The target was a flavin reductase from Micromonosporaceae.

Target sequence: MADGAHTPTRPSWTCSTCGADWPCGEARDQLCQEYGEQRVNLAVYMATQLGHAAGELSGTSTNELYLRFIAWTRP

Starting nanobody (VHH) binder, numbered sequentially rather than by an antibody scheme: QLQLVESGGGLVQAGGSLRLSCTASGSIYRMGWFRQGPGKEREFVASIRWDTGSPYYVDSVKGRFTISRDNAKNTLYLQMNSLKSEDTAVYYCAALSTSDPYEKRHWGKGTRVTVSS

Predicted structure:
Amino acid sequence: MADGAHTPTRPSWTCSTCGADWPCGEARDQLCQEYGEQRVNLAVYMATQLGHAAGELSGTSTNELYLRFIAWTRP
Amino acid sequence: QLQLVESGGGLVQAGGSLRLSCTASGSIYRMGWFRQGPGKEREFVASIRWDTGSPYYVDSVKGRFTISRDNAKNTLYLQMNSLKSEDTAVYYCAALSTSDPYEKRHWGKGTRVTVSS
């Protein structure tokens, strides 16, 4: 509750509030709560973020990016 | 399970320095420091990506604090210089393991830092 918004600092994609790789655990929890049962909408939002991150996180494999940005959005 | 043991806290005059240590018993993806001042909520201070050594700092400590790690000892350090009274807090070591690098943060028990004027 006292945590601020867990948003990425670009281009590193490090969480501005907790210093983990974004989306951190807190960011994932907040996004899941915000979207509720709208999991397709969440996945689309995260796919958009993946699109931005892919160009900035050079050297990160496609599989690693999927696991980081997308995999956790599925119920 | 990652286990974390902090040390190095103590009483120091404003303007002084302290070095905190945290030894981990496991495989680390990212480690860092949080602190909780009197009557305040726990707040992030700094973190380091274990494989690259890339640091990240909150603005309030940039230039005064340096985070580093020693792979051989599996140990995280925080060098705190130019200490101010607002740095008074219990400092907690925190880590994300390689098996769950995004969600489950492991915590030490904390080490107390008191900065007197």

All structures and effects on binding were computed rather than measured, each outcome reflecting how a predicted interface was rated.

The first mutant, Y29Q+R49Y, was a poorer predicted binder than the starting design, which remained the current lead. Both original residues had engaged the target's D21, Y29 through a hydrogen bond and packing, and R49 through a salt bridge. The mutant could not be placed reliably on the target. Loss of support for D21 was a plausible cause, but neither mutation could be singled out.

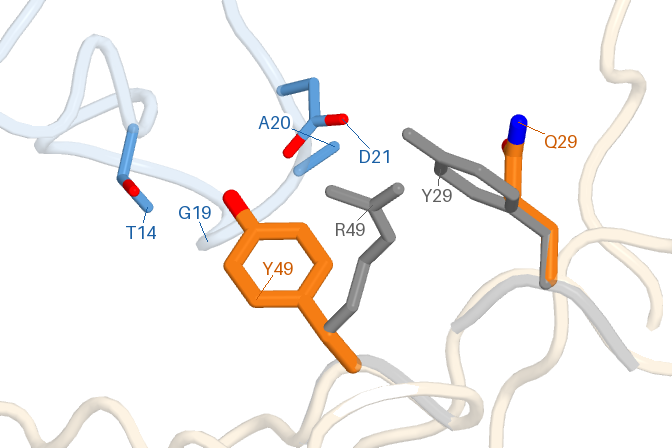
Y29Q+R49Y is overlaid on the earlier pose near target G19, A20 and D21, with old side chains in gray, new ones in orange and target residues in blue. Throughout, dashed lines are the polar contacts of just the one model drawn; a bond that most other predictions lack is treated as absent in the text.

With Y29I+R30L, predicted affinity decreased, and the pair was discarded. The binder's R30 had formed a salt bridge with target D21, rested against A20 and hydrogen-bonded to the backbone of G19. No dependable binding geometry emerged for the mutant. Isoleucine and leucine have purely hydrocarbon side chains, so they probably left these polar target groups short of partners.

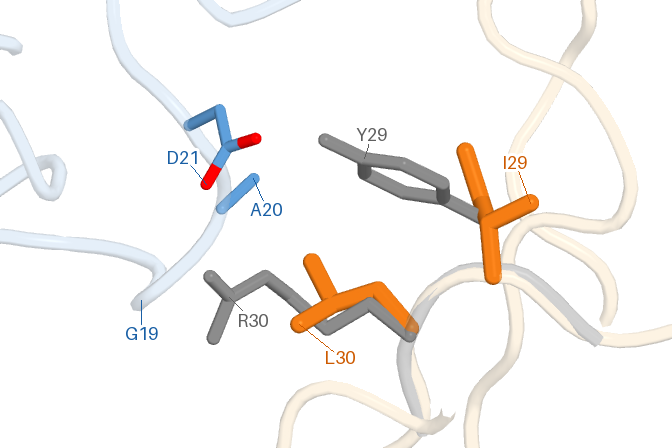
Y29I+R30L is superimposed on the earlier pose beside target G19, A20 and D21.

Y56N+R105Y was predicted to boost binding and became the current lead. The binder's Y56 had hydrogen-bonded to target T9 and lain against T14 and G19, whereas the shorter N56 only grazed the latter two. Y105 kept the arginine's contact with target C18, extended it to A20 and hydrogen-bonded to the backbone of both. Nearby, binder E103 lost its salt bridge to target R28, while binder K104 gained one to D29. The richer contacts of Y105 suggested that it drove the gain, although the two mutations were not separated.

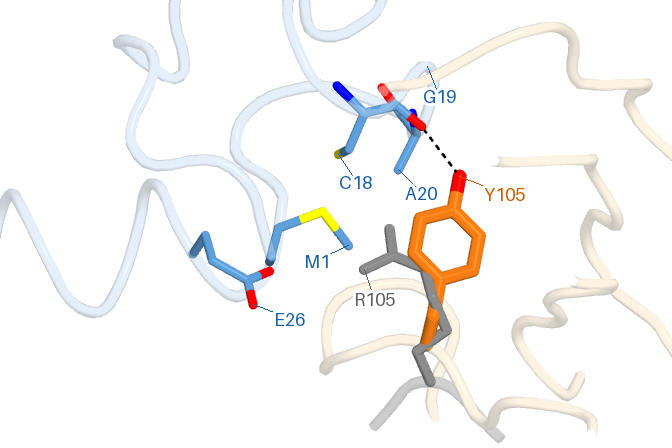
R105Y is shown with target C18, G19, A20 and E26.

The predicted effect of N56Y+E103D was positive, and both mutations were carried forward. The restored Y56 recovered its hydrogen bond to target T9 and its packing against T14 and G19. Binder D103, like the glutamate before it, only brushed target G25. The contacts therefore pointed to the tyrosine, without excluding a contribution from the shorter acid.

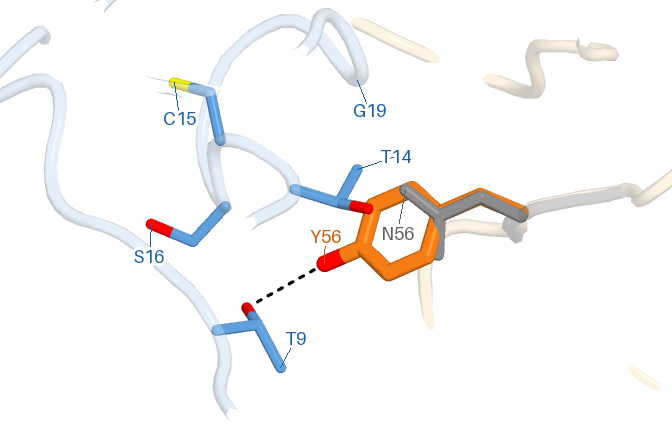
N56Y is shown with target T9, T14 and G19.

Y105N was computed to be strongly unfavorable, so the current lead kept Y105. The tyrosine had covered target C18 and A20 while bonding to their backbone, and without it the binder's placement became uncertain. Asparagine can also form hydrogen bonds, but it presumably lacked the reach and surface area needed here.

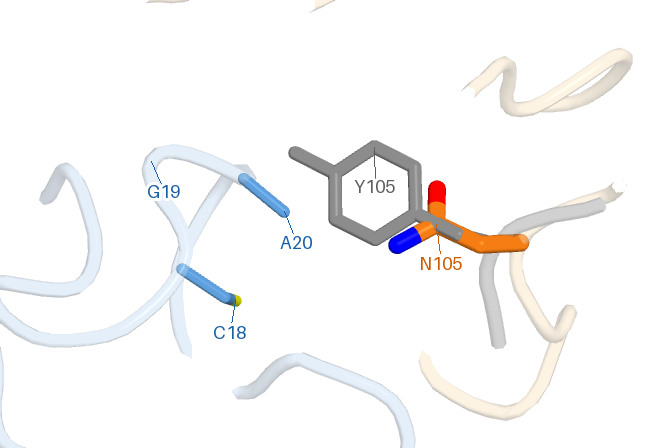
Y105N is laid over the earlier pose next to target C18, G19 and A20.

For S47D+K104R, predicted affinity decreased sharply, and neither mutation was kept. Binder S47 had hydrogen-bonded to the backbone of target G19, and binder K104 had formed salt bridges with E26 and D29. The modelled complex was too uncertain to reveal new contacts. Arginine preserves the positive charge, so suspicion fell more on the aspartate, which would put a charge where a small neutral hydroxyl had met the target's backbone.

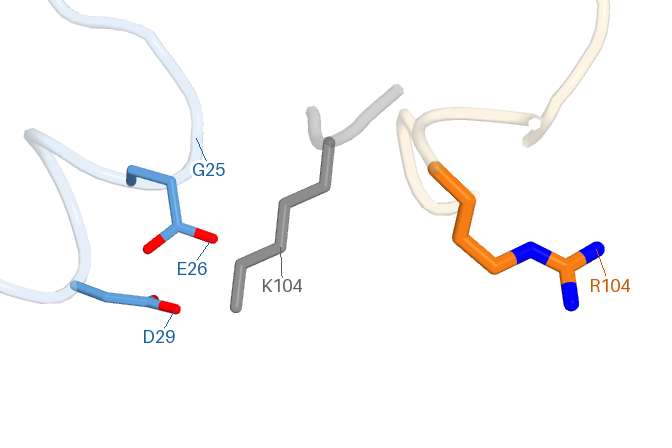
K104R is overlaid on the earlier pose near target G25, E26 and D29.

S47Y gave a much poorer predicted binder and was also dropped. The mutant had no well-defined position on the target. Tyrosine retains a hydroxyl but carries it far from the main chain on a bulky ring. Together with the preceding mutant, this suggested that the space beside target G19 suited a small, uncharged side chain.

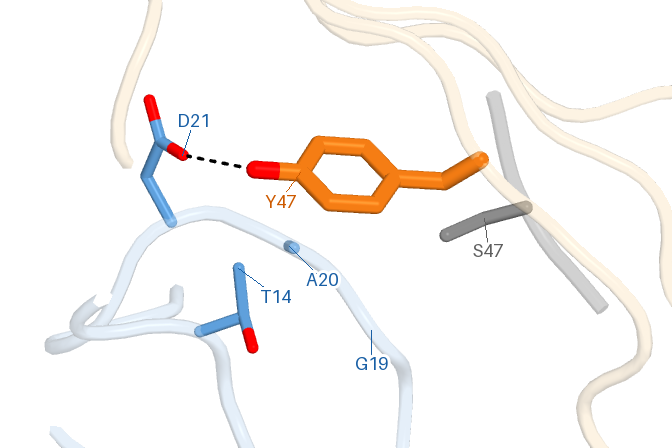
S47Y is shown with target T14, G19, A20 and D21.

Y102E was predicted to diminish binding greatly, leaving the current lead unchanged. The binder's Y102 had lain against target D21, R28 and R68. Glutamate preserved the main-chain hydrogen bond to G25 and the contact with R28, but lost D21 and R68, and binder Y105 lost its bond to the backbone of A20. Despite the nearby target arginines, a broad ring apparently served better than a carboxylate, which D21 may also have repelled.

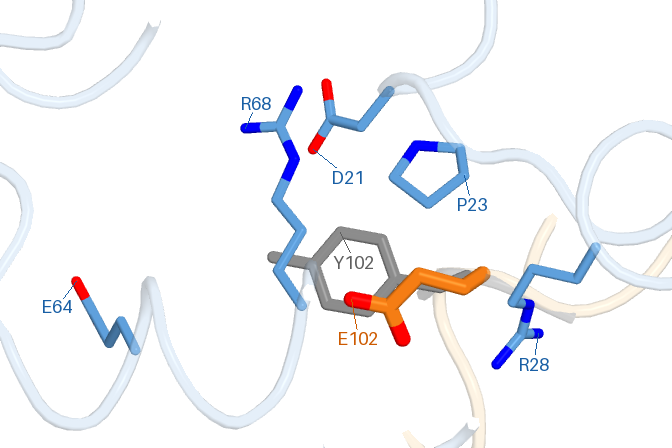
Y102E is shown among target D21, P23, R28 and R68.

With S97T, predicted affinity increased, and this mutant became the current lead. Neither serine nor threonine touched the target consistently, but contacts shifted elsewhere. Binder P101 settled against target C24 and took over the main-chain hydrogen bond to G25 from Y102, which also lost contact with D21. Binder Y56 exchanged packing against target G19 for packing against T9. The branched threonine may have acted indirectly, by altering the conformation of its loop.

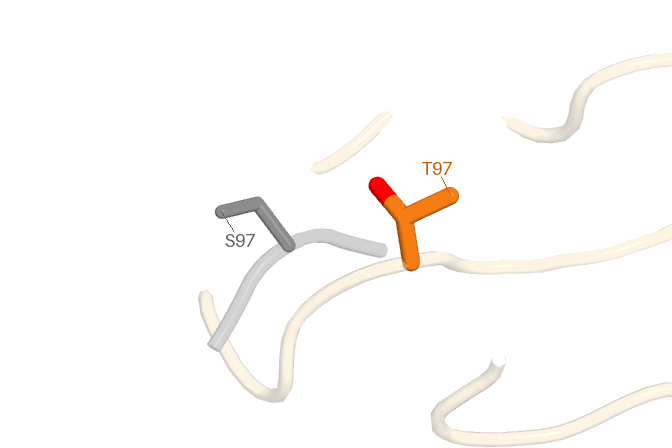
S97T is shown with no target residue close enough to be drawn.

The predicted effect of R30A+Y102D was strongly negative, and the pair was rejected. In the current lead, R30 engaged target G19, A20 and D21, while Y102 now lay against G25, R28 and D29 and hydrogen-bonded to D29. The mutant could not be positioned with confidence. Removing a positive charge near D21 and adding a negative one near D29 could each have contributed.

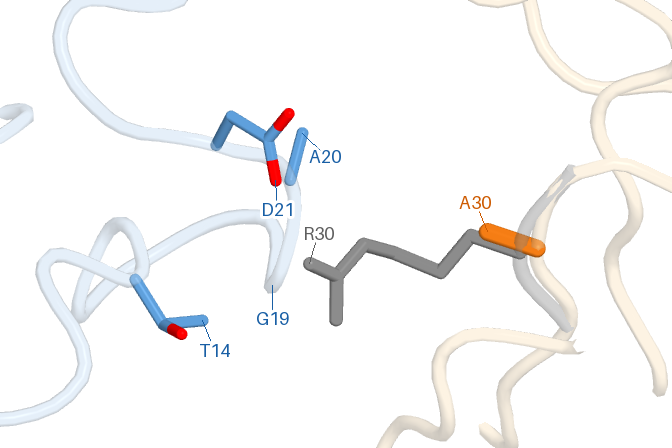
R30A is superimposed on the earlier pose beside target G19, A20 and D21.

R30Q+Y56T was computed to be unfavorable and was not adopted. Binder Q30 kept the hydrogen bond to the backbone of target G19 but lost the contact with A20 and the salt bridge to D21, which paired with binder R49 instead. T56 traded the tyrosine's hydrogen bond to target T9 for bonds to S12 and T14. The missing charge at position 30 seemed the likelier cost, though this mutant alone could not establish that.

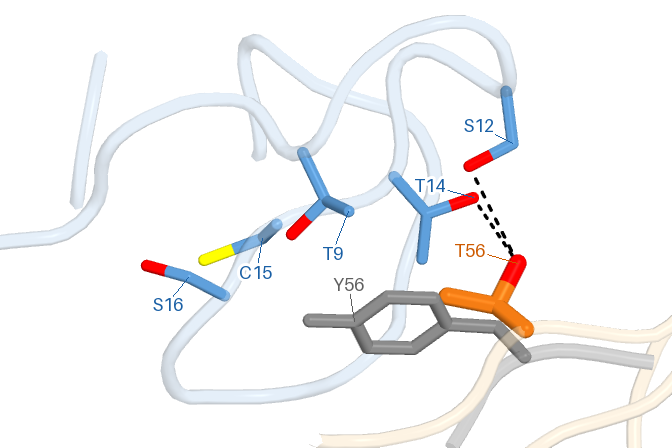
Y56T is shown with target T9, S12 and T14.

S99P left predicted affinity essentially unchanged, and the current lead retained serine. Neither residue made lasting contact with the target, and the loop apparently tolerated the more rigid proline without benefiting from it.

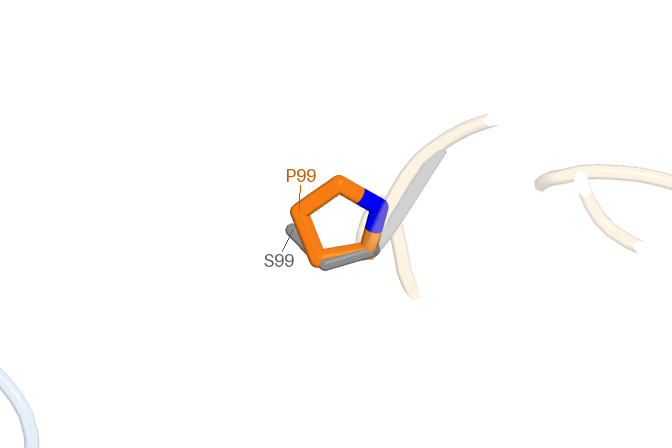
S99P is shown with no target residue within drawing range.

Y56T on its own yielded a better predicted binder and was carried forward. Threonine kept the packing against target T9 and T14, and replaced the hydrogen bond to T9 with bonds to S12 and T14. Its short, hydroxyl-bearing side chain seemed well matched to this patch of serine and threonine. The result also implicated R30Q as the harmful half of the earlier pair, where it had masked a useful mutation.

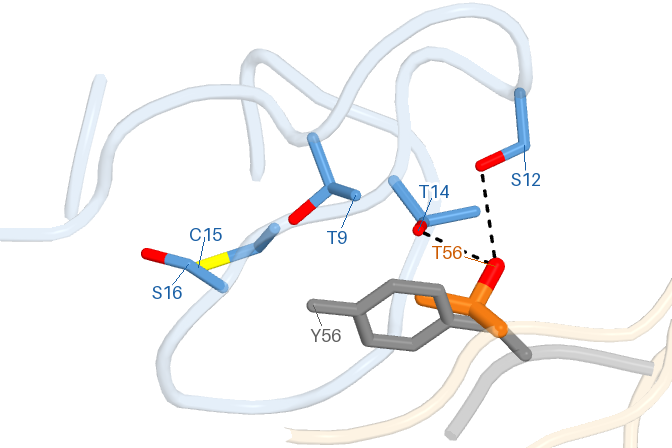
Y56T is shown beside target T9, S12, T14, C15 and S16.

Y29I caused a large decrease in predicted affinity and was discarded. Binder Y29 had both pressed against target D21 and hydrogen-bonded to it, whereas isoleucine made no persistent contact. Binder P101 also lost its contact with target C24. Hydrophobic bulk alone appeared unable to replace a ring that delivered a hydroxyl to the aspartate.

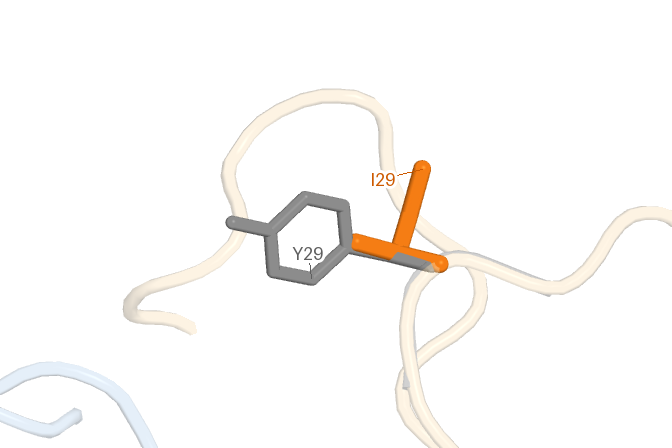
Y29I is shown with the old binder laid onto the new pose and no target residue near enough to be drawn.

R30M+L96P was predicted to diminish binding severely, so the current lead stood. Binder R30 had bonded to target G19 and D21, and binder L96 had rested against A20. No trustworthy arrangement of the complex was obtained. Methionine is long but uncharged, while proline could both remove the leucine's packing and distort the loop, so either might have been responsible.

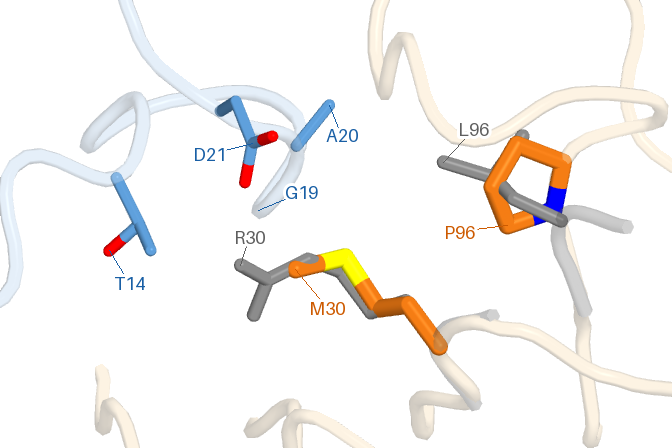
R30M+L96P is overlaid on the earlier pose near target G19, A20 and D21.

Y102D+Y105R was a far poorer predicted binder and was set aside. Binder R105 preserved the hydrogen bond to the backbone of target C18. D102, however, lost the tyrosine's contacts with target G25 and D29, and the neighboring P101 lost its main-chain bond to G25. This pattern agreed with Y102E in suggesting that an acid was ill suited to position 102, although Y105R may have added to the loss.

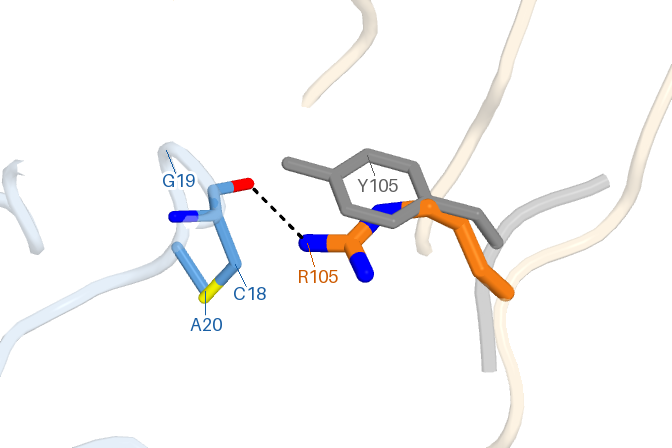
Y105R is shown with target C18, G19 and A20.

For T56Y+K104N, the predicted effect was negative, and neither mutation was retained. Binder Y56 still lay against target T9 and T14 but lacked the threonine's hydrogen bonds to S12 and T14, while binder R30 regained contact with A20. At position 104, neither lysine nor asparagine engaged the target steadily in this background. The reversal at position 56 was thus the more likely cause.

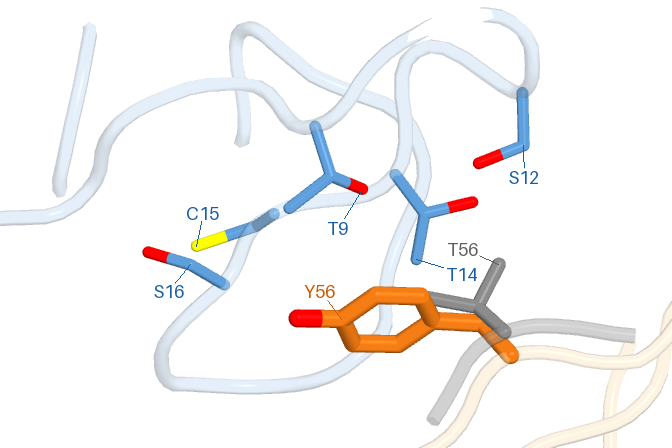
T56Y is shown with target T9, S12 and T14.

The best design overall carried Y56T+S97T+E103D+R105Y. It was a far better predicted binder than the starting nanobody, and its interface was modelled with confidence.

Final sequence: QLQLVESGGGLVQAGGSLRLSCTASGSIYRMGWFRQGPGKEREFVASIRWDTGSPTYVDSVKGRFTISRDNAKNTLYLQMNSLKSEDTAVYYCAALTTSDPYDKYHWGKGTRVTVSS

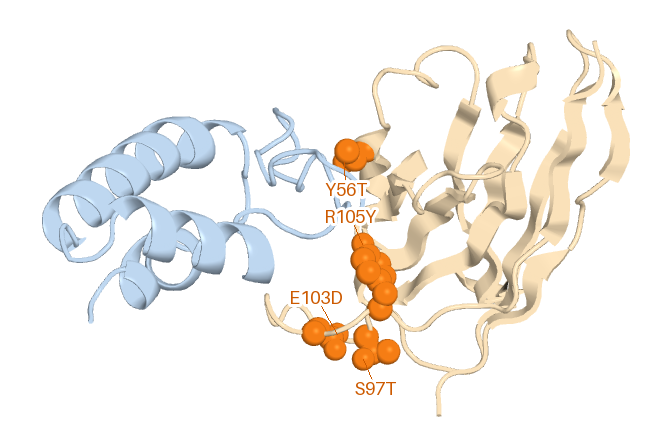
The final complex is shown with the target in pale blue, the binder in pale orange and the side chains that differ from the start as orange spheres.

Against this target, the predictions favored a binder that gripped the loop from T17 to D21 through backbone hydrogen bonds and polar partners for D21. On the binder, that meant tyrosine at 29, positively charged arginine at 30, a small serine at 47 and a long hydrogen-bonding side chain, preferably tyrosine, at 105. F34, F44 and L96 supplied the surrounding nonpolar contacts. On the flanks, the predictions preferred threonine at 56 to bond with target S12 and T14, and tyrosine at 102 to meet target G25 and D29, alongside the main-chain bond from binder P101. Threonine at 97 helped without steady contact of its own. The changes to avoid were an aliphatic residue at 29, loss of the charge at 30, bulk and probably negative charge at 47, an acid at 102 and a short amide at 105.